The target is a bacterial flavin reductase like domain-containing protein.

Target sequence: MTNTELGPEALSIDERTQFRQAVSQFATGIAVVSVQAENTAEVHGMTINSFTSVSLDPPTVLISLKSGRTHGLIRNHLRFGVSVLHDEQVGLSALFSGKAPADSRPEFVVPNHSPVLRSALAWFECEVQQQVDIHDHTLFIARVTASGCVQGAPLLFFSSRYHRRQSWS

Starting nanobody, numbered sequentially along the chain: QVQLVESGGGLVQAGGSLRLSCAASGISFRINSMAWYRQDPGKQRALVARINSFGLTYYDDSVKGRFTISRDNAKNTVHLQMNSLKPEDTAVYYCNAYVARESQHYWGQGTQVTVSS

Folding the sequences together gives this model.
């Protein structure tokens, strides 16, 4: 007698895979977190989909970052930029995920104190208010000191794939 | 006119303590990030500690647990309490203010700290 769906051993599965699949059903935008290195024009960045608006008054956002170069620079400087990507910017998402050739050339601007992508759909300059270490990530809760946006369509992320507004409808 | 004036430097024996102060004028500490840097002879200035407008702090690993940065917004001062001092802490210490609205860093003239063995 064999049972394909009963008992713990017959239903043993990779819980990490199931969690990743479930999380992927929460559609998000895509953003790039960026920070300038100390005493240089060099900008480091990381693609995220963990951007959250926390409060309107005072304007506050949250990001979740894995340990790494960008993460460490934010801990040093206590400030960062966020750039929400529009649907033509899959290449920038790949670059800051480490999935594009190194010869990609993003264009950053610094409105007041932190780098943001020149052609972003929306951008935020942030000063870190609180940070909480959670496993291999840090939650950065930050006051937004300046922001802006333009008209356009967002780059969407759902089911571990990029989508554009046109392909969604 | 933004001015930063450091004080509290001097000569101290290893294991001793010093408290550096930085008096600021021409800026509001409520909107600025303040830092202490130090410079060894022949080297570039290196960040020692930073405190932002919300009181969140950063410390270089070489001073973590020994140094404490703090700010007093009412007096427009920032302080660096330096405990368990070592000869390698010998340097010129500079107060730094970052004014986000202006995207500008401001520097004091520096104060010498010398730690004898």
């Amino acid at each position: 007698m064999t049972n394909t769906e009963l008992g713990p051993e017959a239903l043993s599965i990779d819980e990490r895979t199931q969690f990743r699949q479930a999380v992927s059903q929460f559609a998000t935008g895509i953003a790039v977190v960026s920070v300038q290195a100390e005493n240089t024009a060099e900008v480091h960045g990381m693609t995220i989909n963990s951007f959250t608006s926390v409060s309107l008054d005072p304007p506050t956002v949250l990001i979740s970052l894995k340990s790494g170069r960008t993460h460490g620079l934010i801990r040093n400087h206590l400030r960062f930029g966020v750039s929400v990507l529009h649907d033509e910017q899959v290449g920038l998402s790949a670059l800051f995920s480490g999935k594009a050739p190194a010869d990609s050339r993003p264009e950053f601007v610094v409105p007041n104190h932190s780098p943001v992508l020149r052609s972003a759909l929306a951008w935020f300059e942030c000063e870190v208010q609180q940070q909480v270490d959670i496993h291999d990530h840090t939650l950065f809760i930050a006051r937004v000191t300046a922001s802006g946006c333009v008209q356009g369509a967002p780059l969407l992320f759902f089911s571990s794939r990029y989508h554009r507004r046109q392909s969604w409808s | 006119q933004v001015q930063l004036v450091e004080s509290g430097g001097g000569l101290v024996q290893a294991g001793g303590s010093l408290r550096l102060s930085c008096a600021a004028s021409g800026i509001s500490f409520r909107i600025n990030s303040m830092a202490w840097y130090r410079q060894d002879p022949g080297k570039q200035r290196a960040l020692v500690a930073r405190i932002n407008s919300f009181g969140l702090t950063y410390y270089d690993d070489s001073v973590k647990g020994r140094f404490t940065i703090s700010r007093d917004n009412a007096k427009n001062t920032v302080h660096l309490q330096m405990n368990s001092l070592k000869p390698e802490d010998t340097a010129v210490y500079y107060c730094n203010a970052y004014v986000a609205r202006e995207s500008q860093h401001y520097w004091g003239q520096g104060t010498q700290v010398t730690v004898s063995s």

The structures and binding effects below are a model's informed guesses, and none has been measured.

## Mutant 1

The nanobody swaps are Thr57→Asp and Tyr58→Phe in CDR2, with Tyr98→Phe and Glu102→Leu in CDR3. Tyr58 rests on target Asn76 and Tyr98 on target Arg79 and His113, while the other two lack steady contacts. With these swaps, predicted recognition improves greatly, giving the best design so far.

Phe58 adds target Arg75, Asp57 grazes target Leu78, and binder Leu56 gains target Gln129 and Gln130. Phe98 keeps the same partners and Leu102 stays free. Snugger CDR2 packing may explain the gain, but no single swap can take credit.

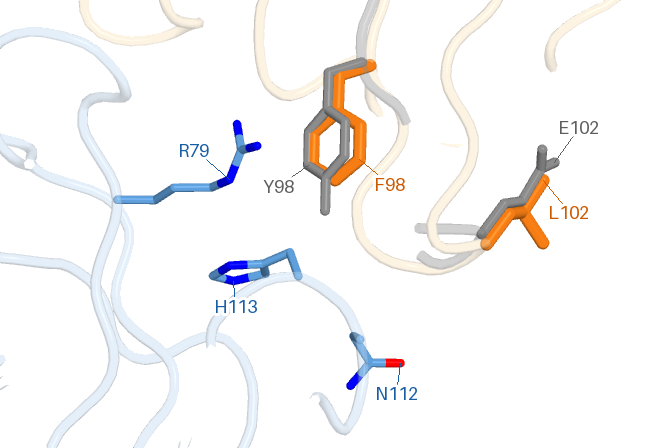
Tyr98→Phe and Glu102→Leu near Arg79, Asn112 and His113, with old side chains gray, new ones orange and target residues blue. These views use one predicted model apiece and draw its polar contacts as dashes; a bond that most other predictions lack is treated as absent in the text.

## Mutant 2

Phe54→Met replaces a CDR2 ring lying against target Glu127, Val128, Gln129 and Arg143, and Asp57→Ser alters the light touch on target Leu78. The pair sharply weakens predicted binding.

The pose shifts, Met54 retains only Gln129 and Arg143, and binder Leu56 loses Gln129. Ser57 still grazes Leu78. Flexible methionine probably covers this strand less well than a flat ring.

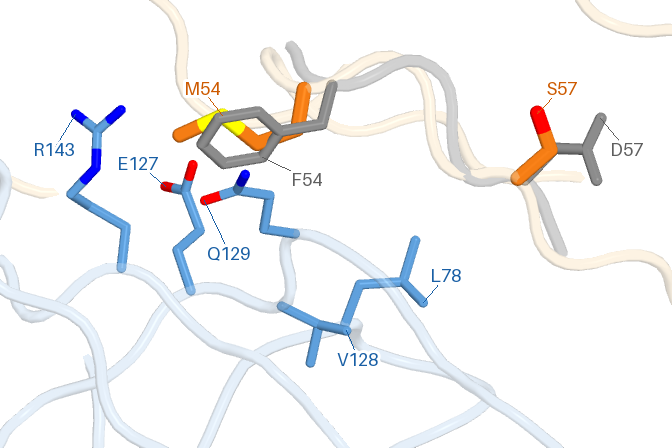
Phe54→Met and Asp57→Ser beside target Leu78, Glu127, Gln129 and Arg143.

## Mutant 3

This combines Asn32→Thr in CDR1 with Asn52→Leu, Phe54→Leu and Phe58→Leu. Asn32 hydrogen-bonds to target Glu127, Asn52 to the target's Val128 backbone, and both rings provide packing. In predicted binding, this is a long step backward from mutant 1.

No reliable pose emerges. Leucine can neither make Asn52's hydrogen bond nor offer a flat face, so several losses may add up.

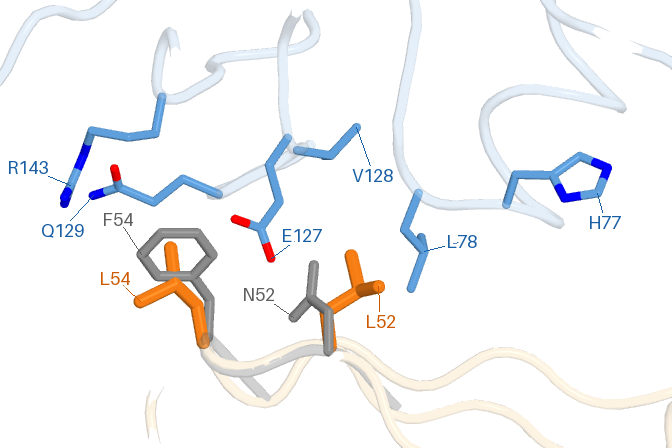
Phe54→Leu and Asn52→Leu, overlaid on the earlier pose, near target Leu78, Val128 and Arg143.

## Mutant 4

Next come Asn32→His, Arg50→Trp, Ser53→Ile and Ser103→Asn. On the target, Asn32 bonds to Glu127, Ser53 brushes it, and Ser103 bonds to the Asn112 backbone. CDR2's Arg50 hydrogen-bonds to Asn76 and leans on His77. With these changes, modelled recognition deteriorates badly.

The model cannot place the nanobody confidently. Rigid tryptophan is one suspect, lacking arginine's reach and hydrogen-bonding versatility.

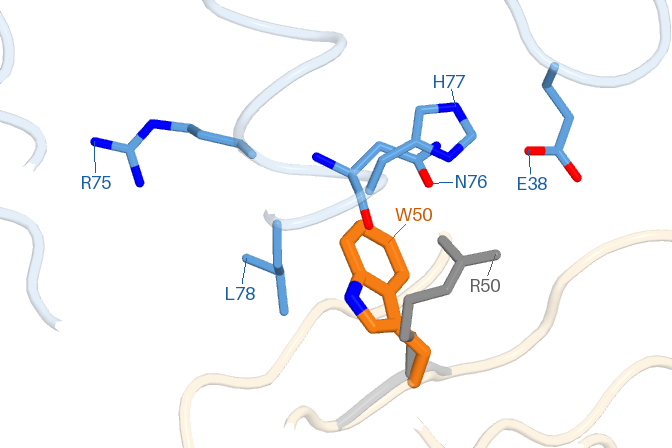
Arg50→Trp, overlaid on the earlier pose, near target Glu38, Asn76 and His77.

## Mutant 5

The swaps are Asn52→Asp, Ser53→Lys, Leu56→Ser and Ala100→Asn. Asn52 and Ser53 meet the target at Val128 and Glu127, Leu56 nestles against its Leu78 and the Val128 to Gln131 stretch, and CDR3's Ala100 touches its His113. The set greatly weakens predicted binding.

The docking becomes uncertain. Plausibly serine leaves Leu56's space unfilled, while aspartate cannot donate a hydrogen bond as asparagine does.

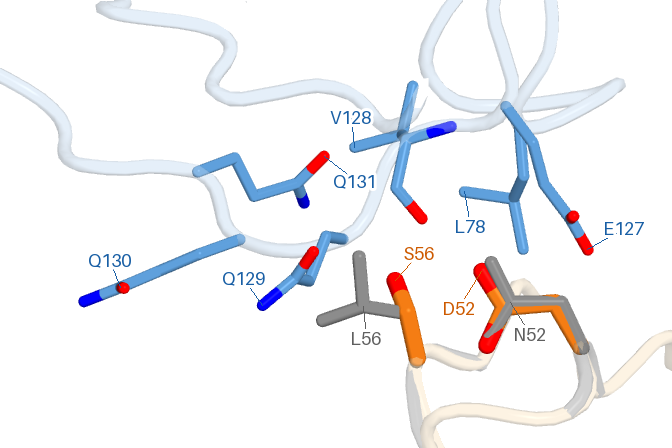
Leu56→Ser and Asn52→Asp, overlaid on the earlier pose, near target Leu78, Val128 and Gln131.

## Mutant 6

Here we have Ser33→Glu, Leu56→Arg, Phe58→Tyr and Ala100→Leu. On the target, CDR1's Ser33 skims Arg79, Leu56 covers Leu78 and Val128, Phe58 meets Arg75 and Asn76, and Ala100 meets His113. For computed binding, this is a major setback from mutant 1.

There is no dependable complex to inspect. Putting arginine's charge against a greasy patch could be costly.

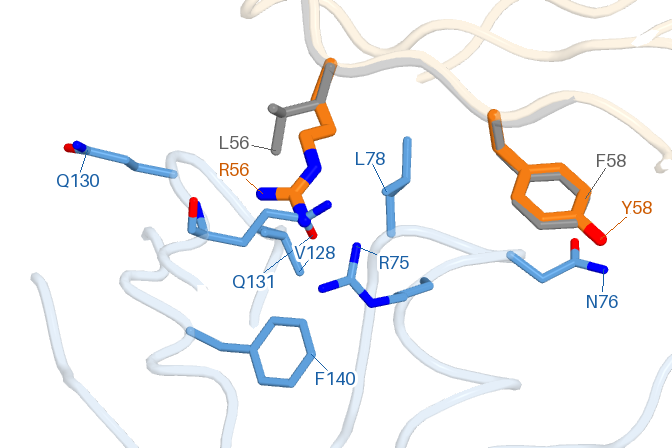
Leu56→Arg and Phe58→Tyr, overlaid on the earlier pose, near target Asn76, Leu78 and Val128.

## Mutant 7

Leu56→Phe alone changes the side chain tucked against target Leu78, Val128 and the neighboring glutamines. Should it be made, recognition is expected to deteriorate severely.

No convincing pose remains. Both residues are hydrophobic, so the site likely selects for leucine's size and shape too.

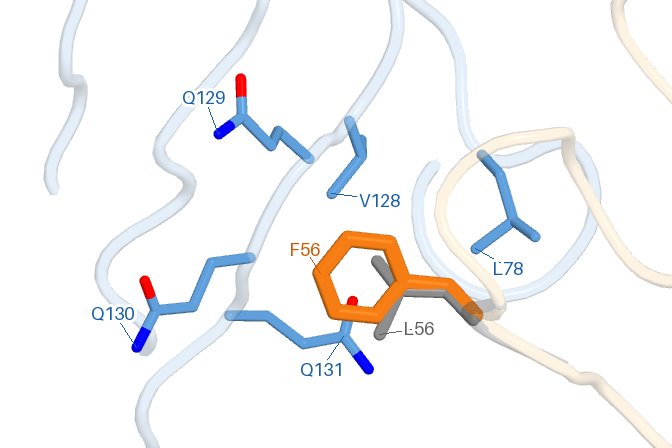
Leu56→Phe, overlaid on the earlier pose, near target Leu78, Val128 and Gln131.

## Mutant 8

This one carries Ser33→Arg, Phe54→Arg, Leu56→Glu and Ser103→Asn. The serines contact target Arg79 and Asn112 respectively, while Phe54 and Leu56 lie along the target's Val128 strand. These swaps strongly weaken modelled binding.

Placement is again unreliable. The new arginines may be repelled by target Arg79 and Arg143, and glutamate is a poor substitute for nonpolar packing.

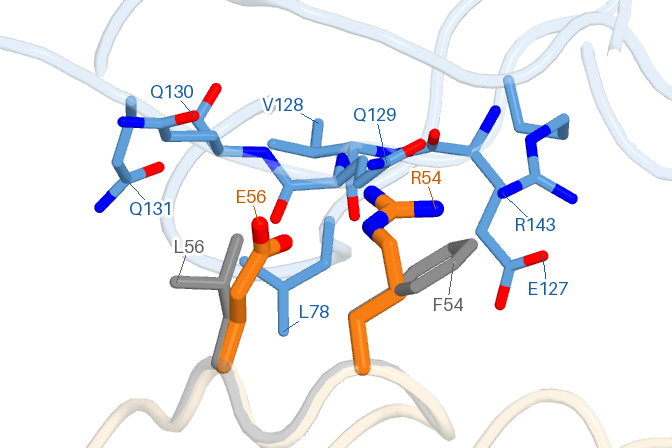
Leu56→Glu and Phe54→Arg, overlaid on the earlier pose, near target Leu78, Val128 and Arg143.

## Mutant 9

Ser33→Gln lengthens a residue that only just reaches target Arg79. In predicted binding, it falls far behind mutant 1.

The model finds no trustworthy pose. So faint a contact does not explain this, though there may be no room for a longer side chain.

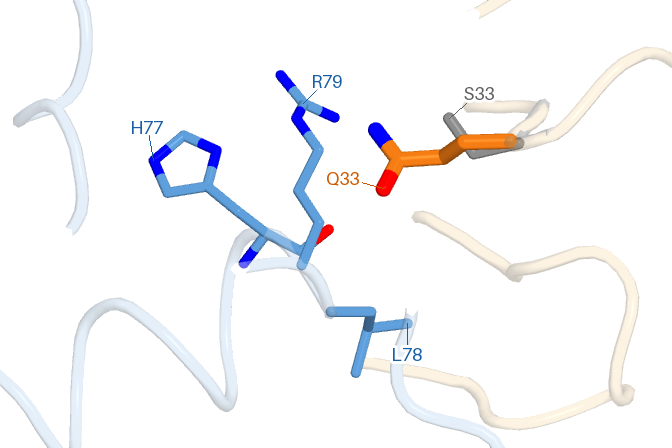
Ser33→Gln, overlaid on the earlier pose, near target His77, Leu78 and Arg79.

## Mutant 10

Phe54→Tyr adds a hydroxyl to the ring beside target Gln129 and Arg143, and Phe58→Lys replaces the ring on target Arg75 and Asn76. With both, computed recognition drops steeply.

The binding mode is unresolved. Lysine brings positive charge near Arg75, a plausible cause, but the hydroxyl may also contribute.

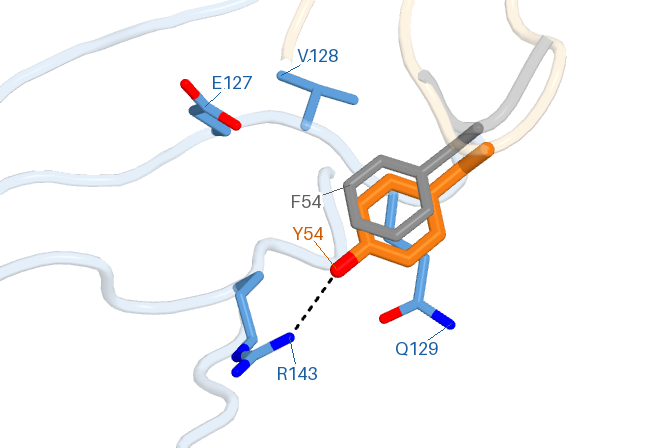
Phe54→Tyr beside target Glu127, Val128, Gln129 and Arg143.

## Mutant 11

The swaps are Asn32→Arg, Arg50→Asn, Asn52→Phe and Phe98→Leu. The first three residues hydrogen-bond to target Glu127, Asn76 and Val128 respectively, and Phe98 lies on target Arg79 and His113. Together the swaps weaken predicted binding considerably.

No pose is credible. Asn50 is probably too short to stand in for arginine, and Phe52's ring cannot replace the bond to the target backbone.

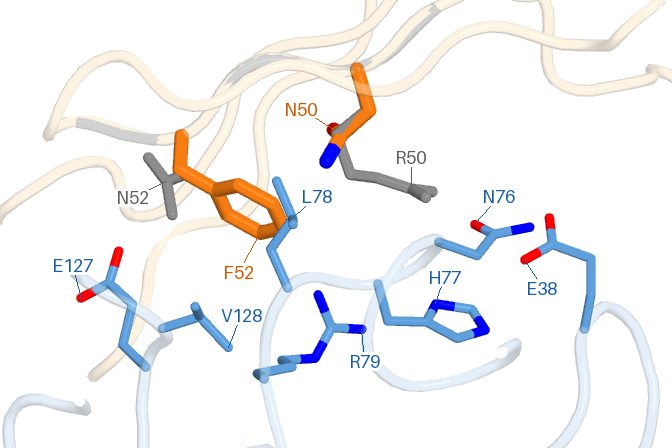
Asn52→Phe and Arg50→Asn, overlaid on the earlier pose, near target Asn76, Leu78 and Val128.

## Mutant 12

Now take Arg50→Lys, Asp57→Ser, Phe98→Tyr and Ala100→Glu. On the target, Arg50 holds Asn76, Asp57 brushes Leu78, and both CDR3 residues touch His113. For modelled binding, this is a large step back from mutant 1.

The complex is poorly defined. Lysine keeps the charge but lacks arginine's forked hydrogen-bonding tip, and Glu100 might be repelled by target Glu127.

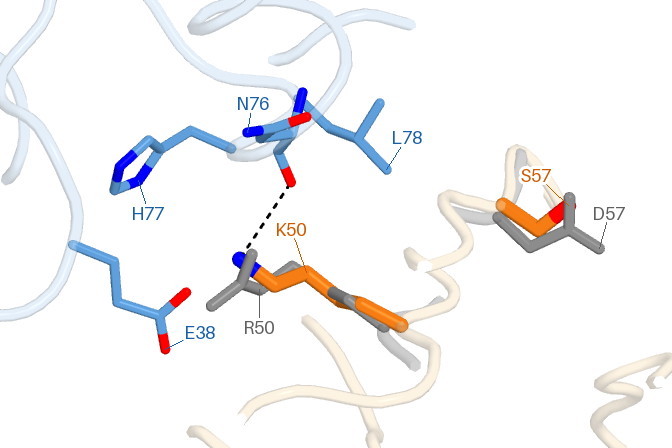
Arg50→Lys and Asp57→Ser near target Glu38, Asn76, His77 and Leu78.

## Mutant 13

Ala100→His puts a ring where a methyl group touches target His113. With this swap, predicted recognition improves, and it becomes the best design so far.

His100 reaches target Arg79 and Glu127 as well as His113, apparently filling spare space. Elsewhere, target Glu38 gains a salt bridge with binder Arg50 and packing with framework Tyr37, though binder Arg30 comes near the like-charged target Arg143.

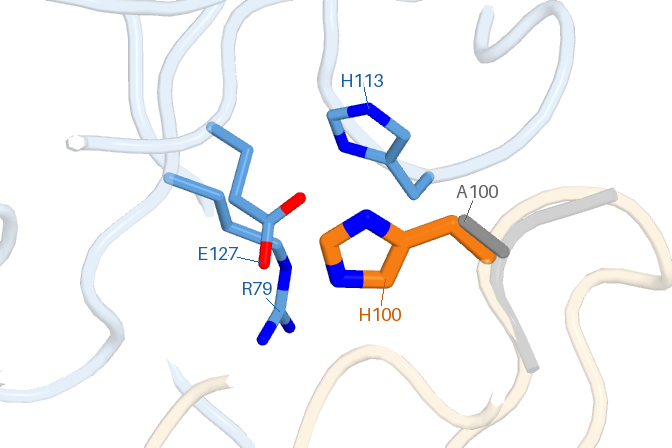
Ala100→His among target Arg79, His113 and Glu127.

## Mutant 14

Phe58→Tyr restores the original hydroxyl to the ring on target Arg75 and Asn76. It weakens predicted binding relative to mutant 13 and is dropped.

Tyr58 keeps both partners, while a salt bridge from binder Arg30 to target Glu127 disappears. The local contacts don't explain the decline, but this swap alone shows a preference for phenylalanine.

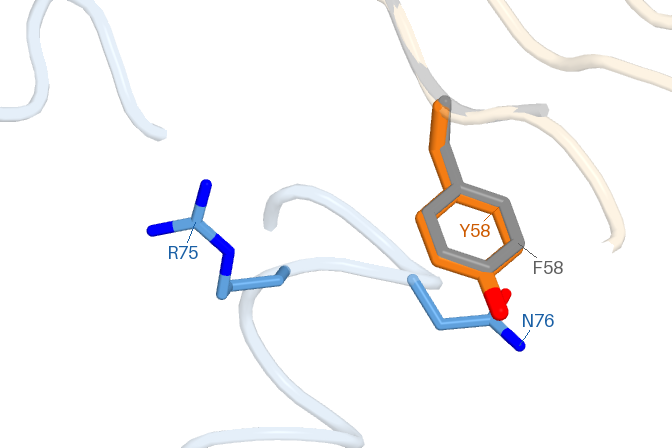
Phe58→Tyr beside target Arg75 and Asn76.

## Mutant 15

Phe98→Tyr and His100→Tyr change two rings that lie against target Arg79 and His113, with His100 also touching target Glu127. In predicted binding, the pair improves on mutant 13, becoming the best design so far.

Both tyrosines keep those partners, although binder Arg30 loses its bridge to Glu127 and binder Phe58 loses target Arg75. Broad rings with polar tips may suit this charged patch, but the contacts don't show which swap helps.

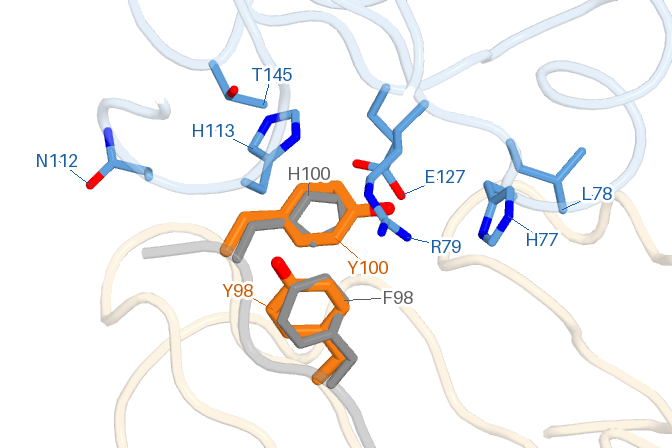
His100→Tyr and Phe98→Tyr near target Arg79, His113 and Glu127.

## Mutant 16

Tyr100→Asn puts a small amide in place of the ring spanning target Arg79, His113 and Glu127. Should it be made, recognition is predicted to fall far below mutant 15.

A confident pose is lost. Alanine was tolerated here earlier, so size cannot be everything: asparagine may bury polar atoms without a ring's compensating packing.

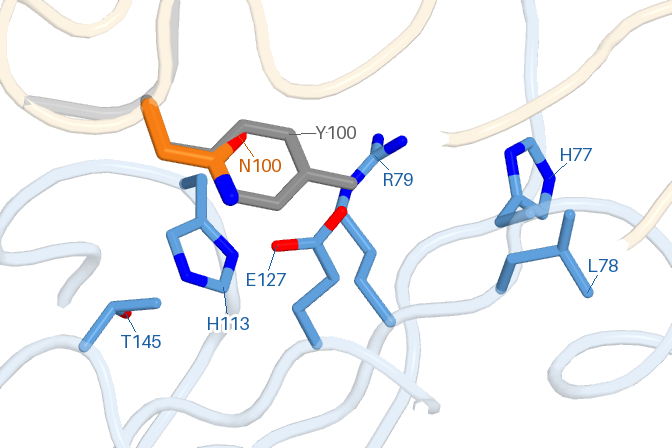
Tyr100→Asn, overlaid on the earlier pose, near target Arg79, His113 and Glu127.

## What the target wants

Mutant 15 is the best overall, with a confidently modelled interface and far better predicted binding than the start. It carries Thr57→Asp, Tyr58→Phe, Ala100→Tyr and Glu102→Leu, with position 98 back to tyrosine.

Final sequence: QVQLVESGGGLVQAGGSLRLSCAASGISFRINSMAWYRQDPGKQRALVARINSFGLDFYDDSVKGRFTISRDNAKNTVHLQMNSLKPEDTAVYYCNAYVYRLSQHYWGQGTQVTVSS

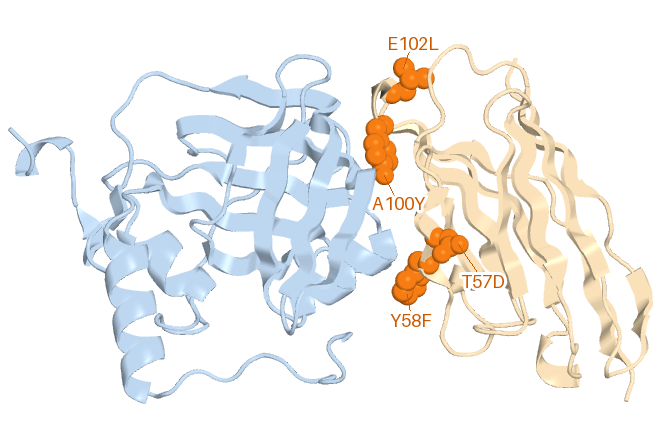
The whole final complex, with the target pale blue, the binder pale orange and side chains that differ from the start as orange spheres.

The predictions favor a close-fitting CDR2: Leu56 on target Leu78 and Val128, Phe54 across target Gln129 and Arg143, and Phe58 on target Asn76. In CDR3, they favor rings at 98 and 100 against target Arg79 and His113.

They also favor keeping the polar contacts, from binder Arg50 to target Glu38 and Asn76, binder Asn32 and Ser53 to target Glu127, and binder Asn52 and Ser103 to the target backbone. These residues were only changed in groups, so their individual importance is less certain.

The clearest things to avoid in the binder are phenylalanine at 56, glutamine at 33, asparagine at 100 and, less severely, tyrosine at 58. New charges at 33, 54, 56 or 58 also look unfavorable, though they were only tried alongside other swaps.